Researcher: How does a binder cover exposed nonpolar side chains while also satisfying the acidic ones around them? That is the problem at this site on a TusA-related sulfurtransferase from Bacillota.

The target sequence is: MNQNIKIARTLDLQGEACPYPPIYTIEELNDMEPGEVLEVIVDHPPSLTNVPEEVVRNGHTVLGEPVRNGAVFHLYFQVAEK

The starting minibinder sequence is: SAEIRREKEQTLRRYANLRRARERVMRKFAELMAASGGRAERSPEAENLRARVAMLERFMAALEEEYRRLEAL

The two are predicted to dock like this:
């Protein structure tokens, strides 16, 4: 994990399941400034695929691979320039 | 029951999350109108913002119905 990444916001989505994690993630990213990084915390396995897919579909960047921390995963996304 | 209470709490959290997202999108729409003097009303950007509001409202309505169902149990 890159410990130099500045996290602008953290979105805790533990306990959330399809279809909400992609929805919450995209609307949060759209309320952030270009270049800012959003950390998203998930514990629902389909979210590991569905959330990054929706992020890319909306033009934002997936930073690295999901980082496992016990029973949860941390996802990192960067807001696209525009 | 404890399970029904948990489901009601989850439904309320989801509704609140969608409501906040809707408020943010509505604010962006208002900002777009103000910045363009209303000329952007039919722009692709305005259409996208309206479509997002409609999607959020659809999920919010479904959660309202689910909450009423849980209350009847």
């Amino acid at each position: 994990m890159n410990q130099n990444i500045k996290i602008a916001r953290t979105l805790d989505l533990q306990g959330e399941a399809c279809p909400y994690p992609p929805i919450y993630t995209i609307e949060e990213l759209n309320d952030m400034e270009p270049g800012e990084v959003l950390e998203v915390i998930v514990d629902h396995p389909p979210s590991l695929t569905n959330v990054p897919e929706e992020v890319v579909r909306n033009g934002h960047t997936v930073l690295g691979e999901p980082v496992r921390n016990g029973a949860v995963f941390h996802l990192y996304f960067q807001v696209a320039e525009k | 029951s404890a399970e029904i209470r948990r489901e009601k709490e989850q439904t309320l959290r989801r509704y609140a999350n969608l409501r906040r997202a809707r408020e943010r999108v509505m604010r962006k729409f208002a900002e777009l109108m103000a910045a363009s003097g209303g000329r952007a009303e039919r722009s692709p950007e305005a259409e996208n913002l309206r479509a997002r509001v409609a999607m959020l409202e659809r999920f919010m309505a479904a959660l309202e119905e689910e909450y009423r169902r849980l209350e009847a149990l």

Modeller: All structures and binding outcomes here are computed predictions, not measurements. On the binder's first helix, N17 and L18 rest against target Y24, while R14 forms a salt bridge with target E16. On its second helix, F59 covers target P19 and I23, and R52 pairs with target E27.

Researcher: Call the best design so far the parent. What does K28E/R52K/L63Y do to it?

Modeller: That combination is expected to hurt. In the parent, K28 hydrogen-bonds to the backbone of target N30, R52 meets target E27 and N30, and L63 touches target Y20. The variant cannot be placed reliably, and no single change can be blamed.

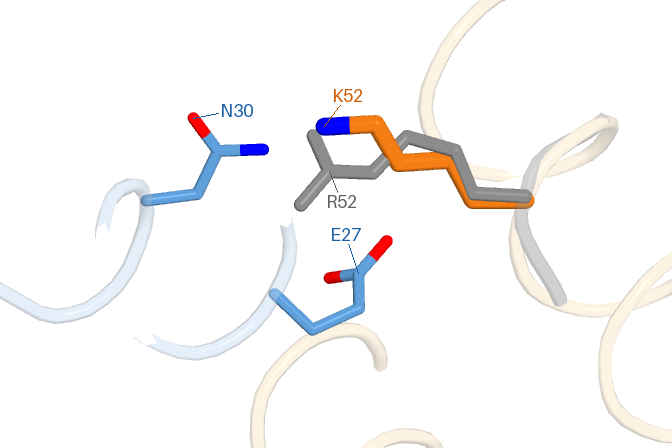
R52K is overlaid on the parent's pose near target E27 and N30, with the old side chain gray, the new one orange and target residues blue. The close-ups each come from a single predicted structure, whose polar contacts are dashed; some don't hold up in repeat predictions, and the text doesn't count them.

Researcher: What about R52Y alone?

Modeller: It scores below the parent. Neutral tyrosine cannot reproduce arginine's salt bridge with target E27, which may matter in this setting, but there is no dependable pose to show what the ring does instead.

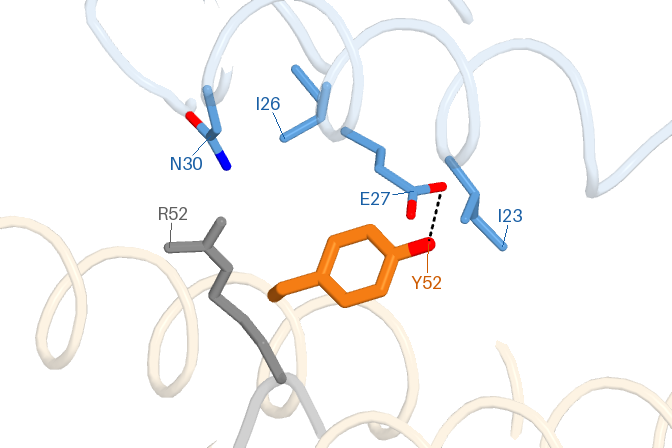
R52Y is shown with target I23, I26, E27 and N30.

Researcher: And F59A, further along the second helix?

Modeller: This change is expected to reduce affinity. Alanine removes the ring that covers target P19 and I23, and the binder's placement becomes uncertain. Losing nonpolar contact with nothing to compensate is a plausible cause.

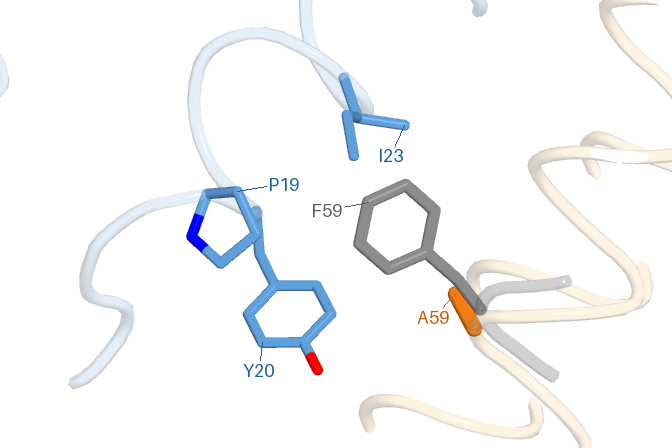
F59A is shown with target P19, Y20 and I23.

Researcher: How does E71A fare?

Modeller: It scores about level with the parent and is not kept. Near the end of the second helix, neither glutamate nor alanine makes lasting contact with the target.

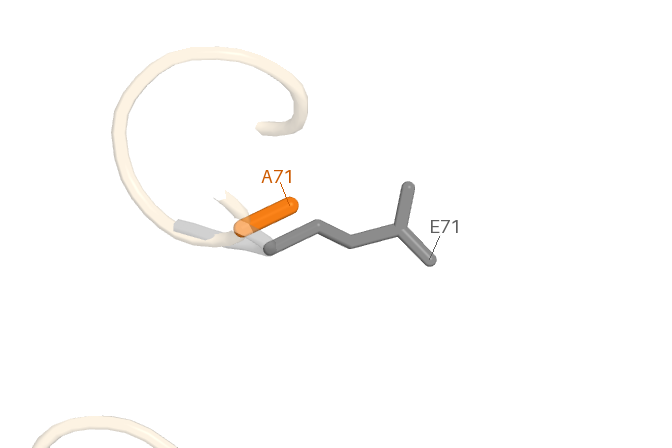
E71A is shown, with no target residue near enough to draw.

Researcher: What happens with R14Y, on the first helix?

Modeller: It is expected to hurt badly. Arginine both pairs with target E16 and lies against target Y20, whereas the tyrosine variant has no convincing pose. A long, positive side chain seems well suited to an acid with an aromatic neighbour.

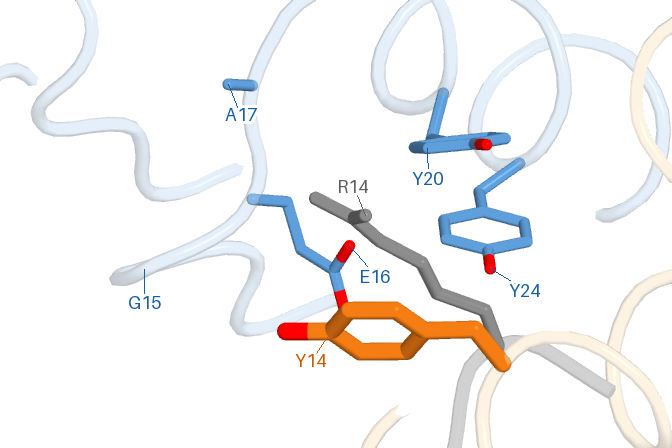
R14Y is shown with target G15, E16, A17, Y20 and Y24.

Researcher: And the trial of R52H?

Modeller: Histidine scores below arginine. It is shorter and mostly uncharged at neutral pH, so it probably cannot replace the salt bridge to target E27 or the reach to N30. Its own contacts are unresolved.

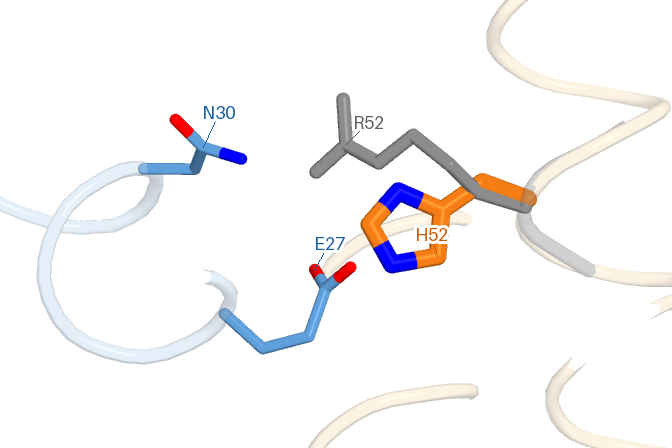
R52H is overlaid on the parent's pose near target E27 and N30.

Researcher: What does L49M do?

Modeller: It is expected to help, and this variant becomes the parent. Neither side chain at this second-helix position touches the target consistently, and binder K28 loses its hydrogen bond to the backbone of target N30. The contacts do not explain the gain.

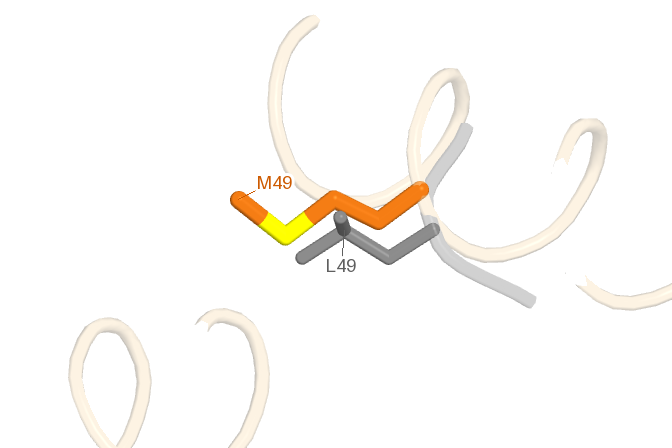
L49M is shown, with no target residue near enough to draw.

Researcher: With M49 in place, how does R52Y do?

Modeller: It scores far below the parent. R52 still pairs with target E27 and leans on N30, and replacing it again leaves the pose uncertain. Those contacts appear to support this arrangement too.

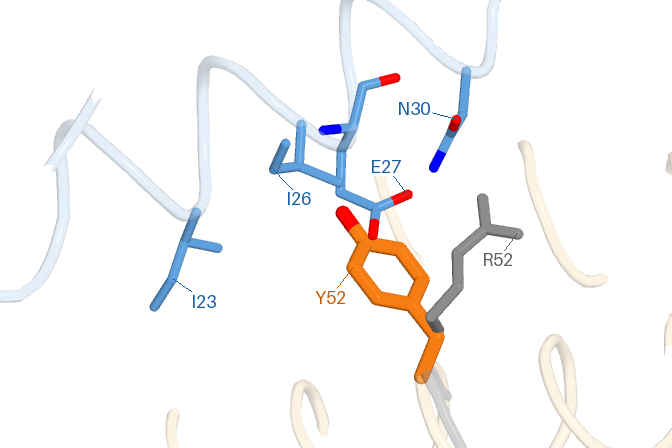
R52Y is overlaid on the parent's pose near target I23, I26, E27 and N30.

Researcher: What about N17F, on the first helix?

Modeller: It is expected to enhance affinity and is carried forward with L49M. Asparagine touches target Y24; phenylalanine keeps that contact and also reaches target L11. The larger nonpolar surface probably suits these aromatic and aliphatic neighbours, although binder R24 loses its salt bridge to target E28.

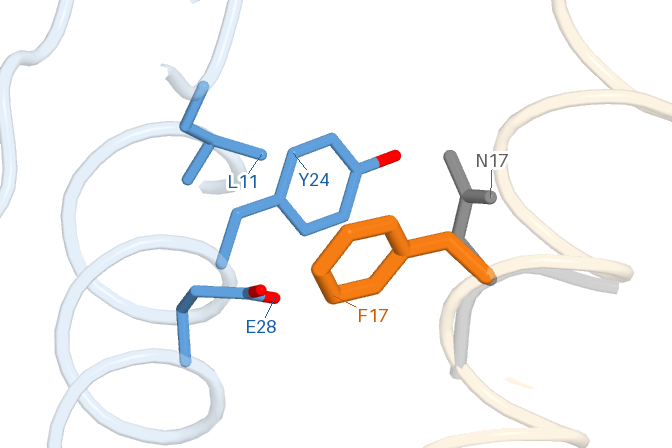
N17F is shown with target L11, Y24 and E28.

Researcher: And R52Y on the parent carrying F17 and M49?

Modeller: A large reduction in affinity is expected. Tyrosine trades the salt bridge with target E27 for a hydrogen bond, and touches I26 instead of N30. The binder shifts: its F17 and R24 gain target E27, and its L18 moves from target Y24 to I23. Meanwhile, binder Q10 loses the backbone of target G15, and binder R24 stops resting on target D31. The new contacts apparently fail to repay the cost.

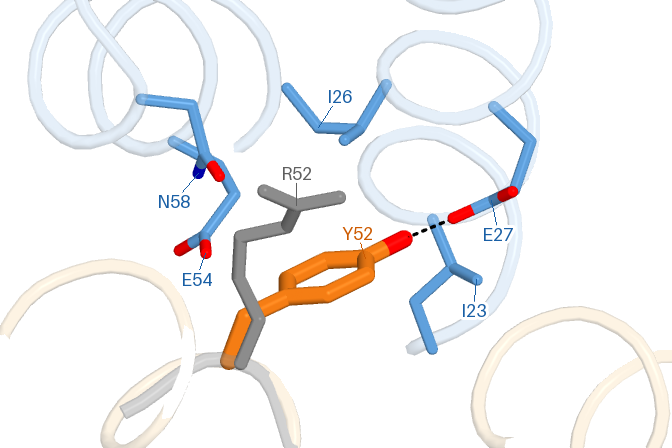
R52Y is shown near target I23, I26, E27, E54 and N58, with the old binder overlaid on the new pose.

Researcher: How does K28R compare?

Modeller: It is expected to make little difference, so the parent stays. In this parent, K28 on the first helix again hydrogen-bonds to the backbone of target N30, while arginine forms a salt bridge with target D31. One polar contact seems worth about as much as the other.

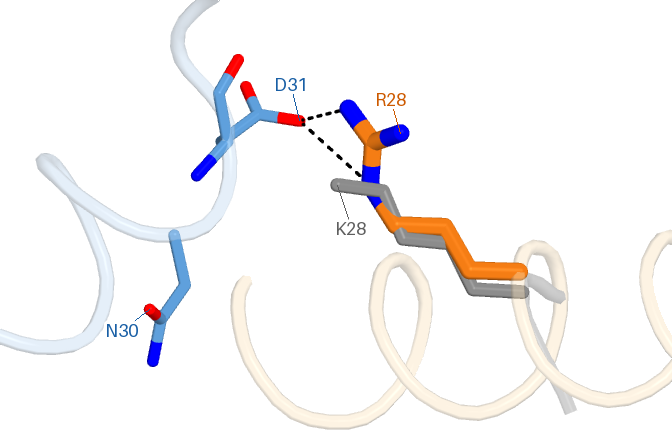
K28R is shown with target N30 and D31.

Researcher: What comes of Q10I/R14A/L56M?

Modeller: The variant scores far below the parent and adopts a different pose. I10 loses glutamine's hydrogen bond to the backbone of target G15. A14 touches target P19 in place of E16 and Y20. M56 only grazes target I23 and E27, where leucine sits against E27. The result fits R14 being important, as R14Y suggests, but this trial cannot separate the changes.

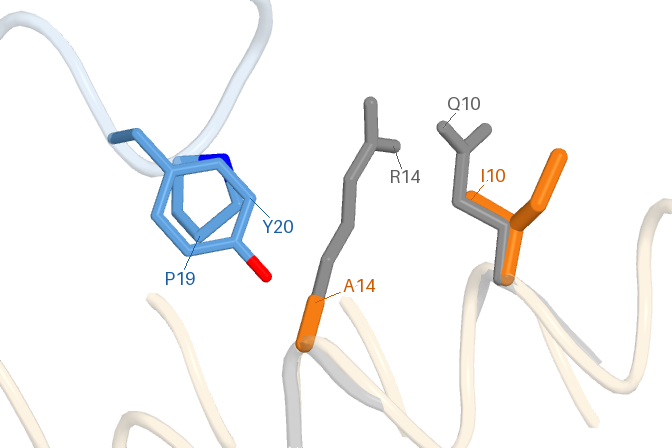
R14A and Q10I are shown near target P19 and Y20, with the old binder overlaid on the new pose.

Researcher: And L56F by itself?

Modeller: It is expected to hurt. Like leucine, the ring lies against target E27, which binder F17 now touches too. However, binder L18, R52 and L63 lose their packing against target Y24, N30 and Y20, respectively. Extra bulk here on the second helix may disturb the surrounding fit.

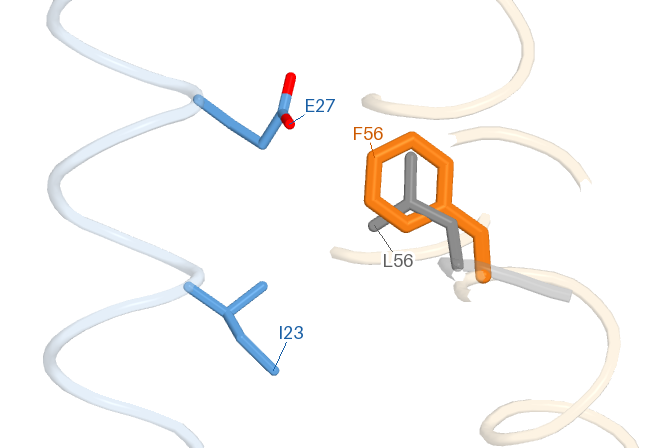
L56F is shown with target I23 and E27.

Researcher: What about L18Q/R24Q/F59R?

Modeller: Together they are expected to reduce affinity sharply. In the parent, L18 contacts target Y24, R24 pairs with target D31, and F59 covers target P19, Y20 and I23. No reliable pose emerges for the variant. Putting polar groups over a nonpolar patch while removing a charge pair could explain that, though each change's share is unknown.

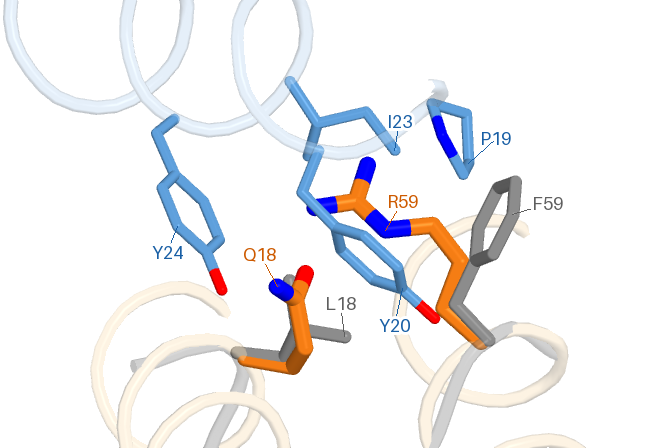
F59R and L18Q are overlaid on the parent's pose near target P19, Y20, I23 and Y24.

Researcher: How does F17M/S36T/F59H fare?

Modeller: It scores about the same as the parent and is not adopted. M17 keeps target Y24 but loses L11, and H59 keeps target P19 and I23 but loses Y20. Binder position 36 has no stable contact either way. Binder R24 regains its salt bridge to target E28, which might offset the reduced packing.

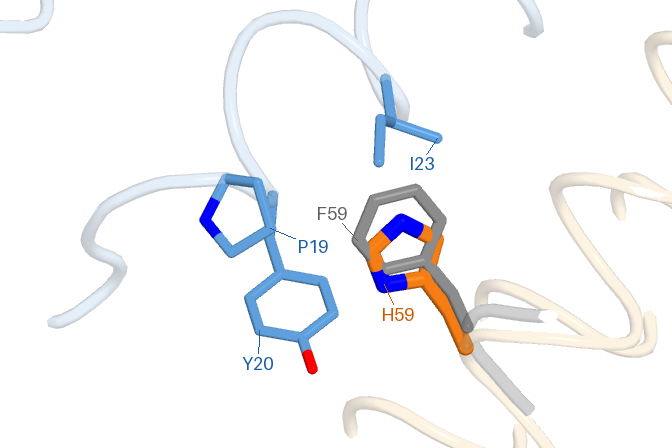
F59H is shown with target P19, Y20 and I23.

Researcher: And A46S/R52Y/F59A?

Modeller: This combination scores above the parent and replaces it. Where arginine meets target E27 and N30, Y52 nestles against target I23, I26 and E54, hydrogen-bonding to E27 and the backbone of I23. A59 only brushes target P19 and Y20, giving up most of phenylalanine's coverage, and binder position 46 has no persistent contact before or after. As the pose shifts, binder F17 gains target I23 and E27, and binder L18 moves from target Y24 to Y20. Binder Q10 loses its bond to target G15, and binder R24 its packing on target D31.

R52Y and F59A each score below their parents when tried alone. Perhaps removing the ring at position 59 lets the helix settle where tyrosine fits, although a contribution from A46S cannot be excluded.

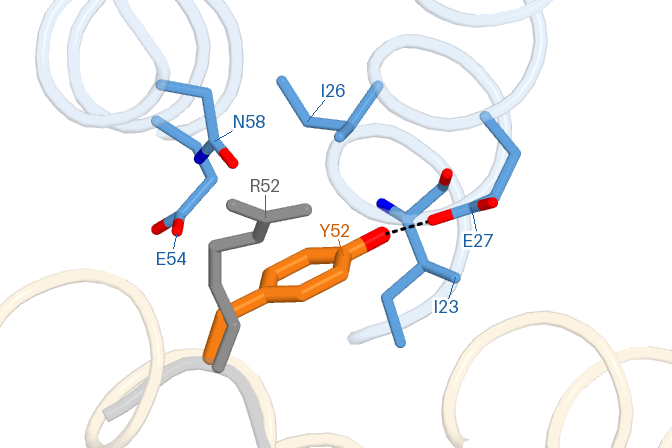
R52Y is shown near target I23, I26, E27, E54 and N58, with the old binder overlaid on the new pose.

Researcher: Which design is best overall?

Modeller: The one carrying N17F/A46S/L49M/R52Y/F59A, which scores far above the start and has a confidently predicted interface.

Its sequence is: SAEIRREKEQTLRRYAFLRRARERVMRKFAELMAASGGRAERSPESENMRAYVAMLERAMAALEEEYRRLEAL

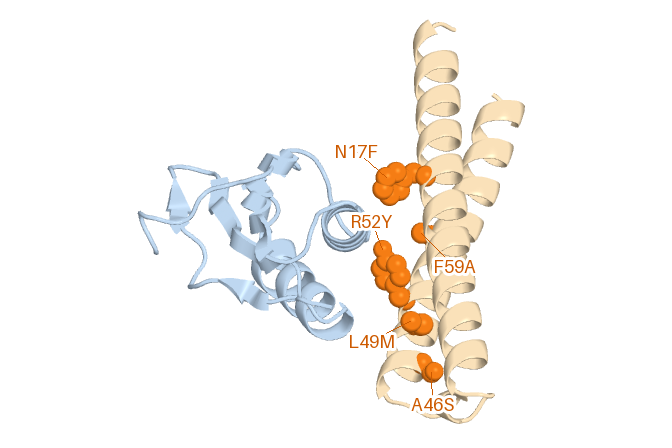
The whole final complex shows the target in pale blue and the binder in pale orange, with side chains that differ from the start as orange spheres.

Researcher: So what does this target want from a binder?

Modeller: The predictions favor nonpolar cover for target Y20, I23 and Y24, with polar partners for the nearby acids. On the binder's first helix, that means arginine at 14 for target E16 and Y20, a large hydrophobic side chain such as phenylalanine at 17, and leucine at 18. Binder A21 and R24 meet target E27, by packing and by a salt bridge.

On the second helix, they favor tyrosine at 52, offering both packing and hydrogen bonds, when accompanied by A59 and S46. Binder M55 and L56 add cover for target I23, and binder N48 hydrogen-bonds to the backbone of target R57. Methionine at 49 is favored for no evident reason.

The predictions argue against replacing R14, putting phenylalanine at 56, or making 18 and 59 polar while neutralizing 24. Positions 52 and 59 are best considered together: with phenylalanine at 59, arginine scores above the replacements tried at 52, so a change that is disfavored alone can still belong to a better combination.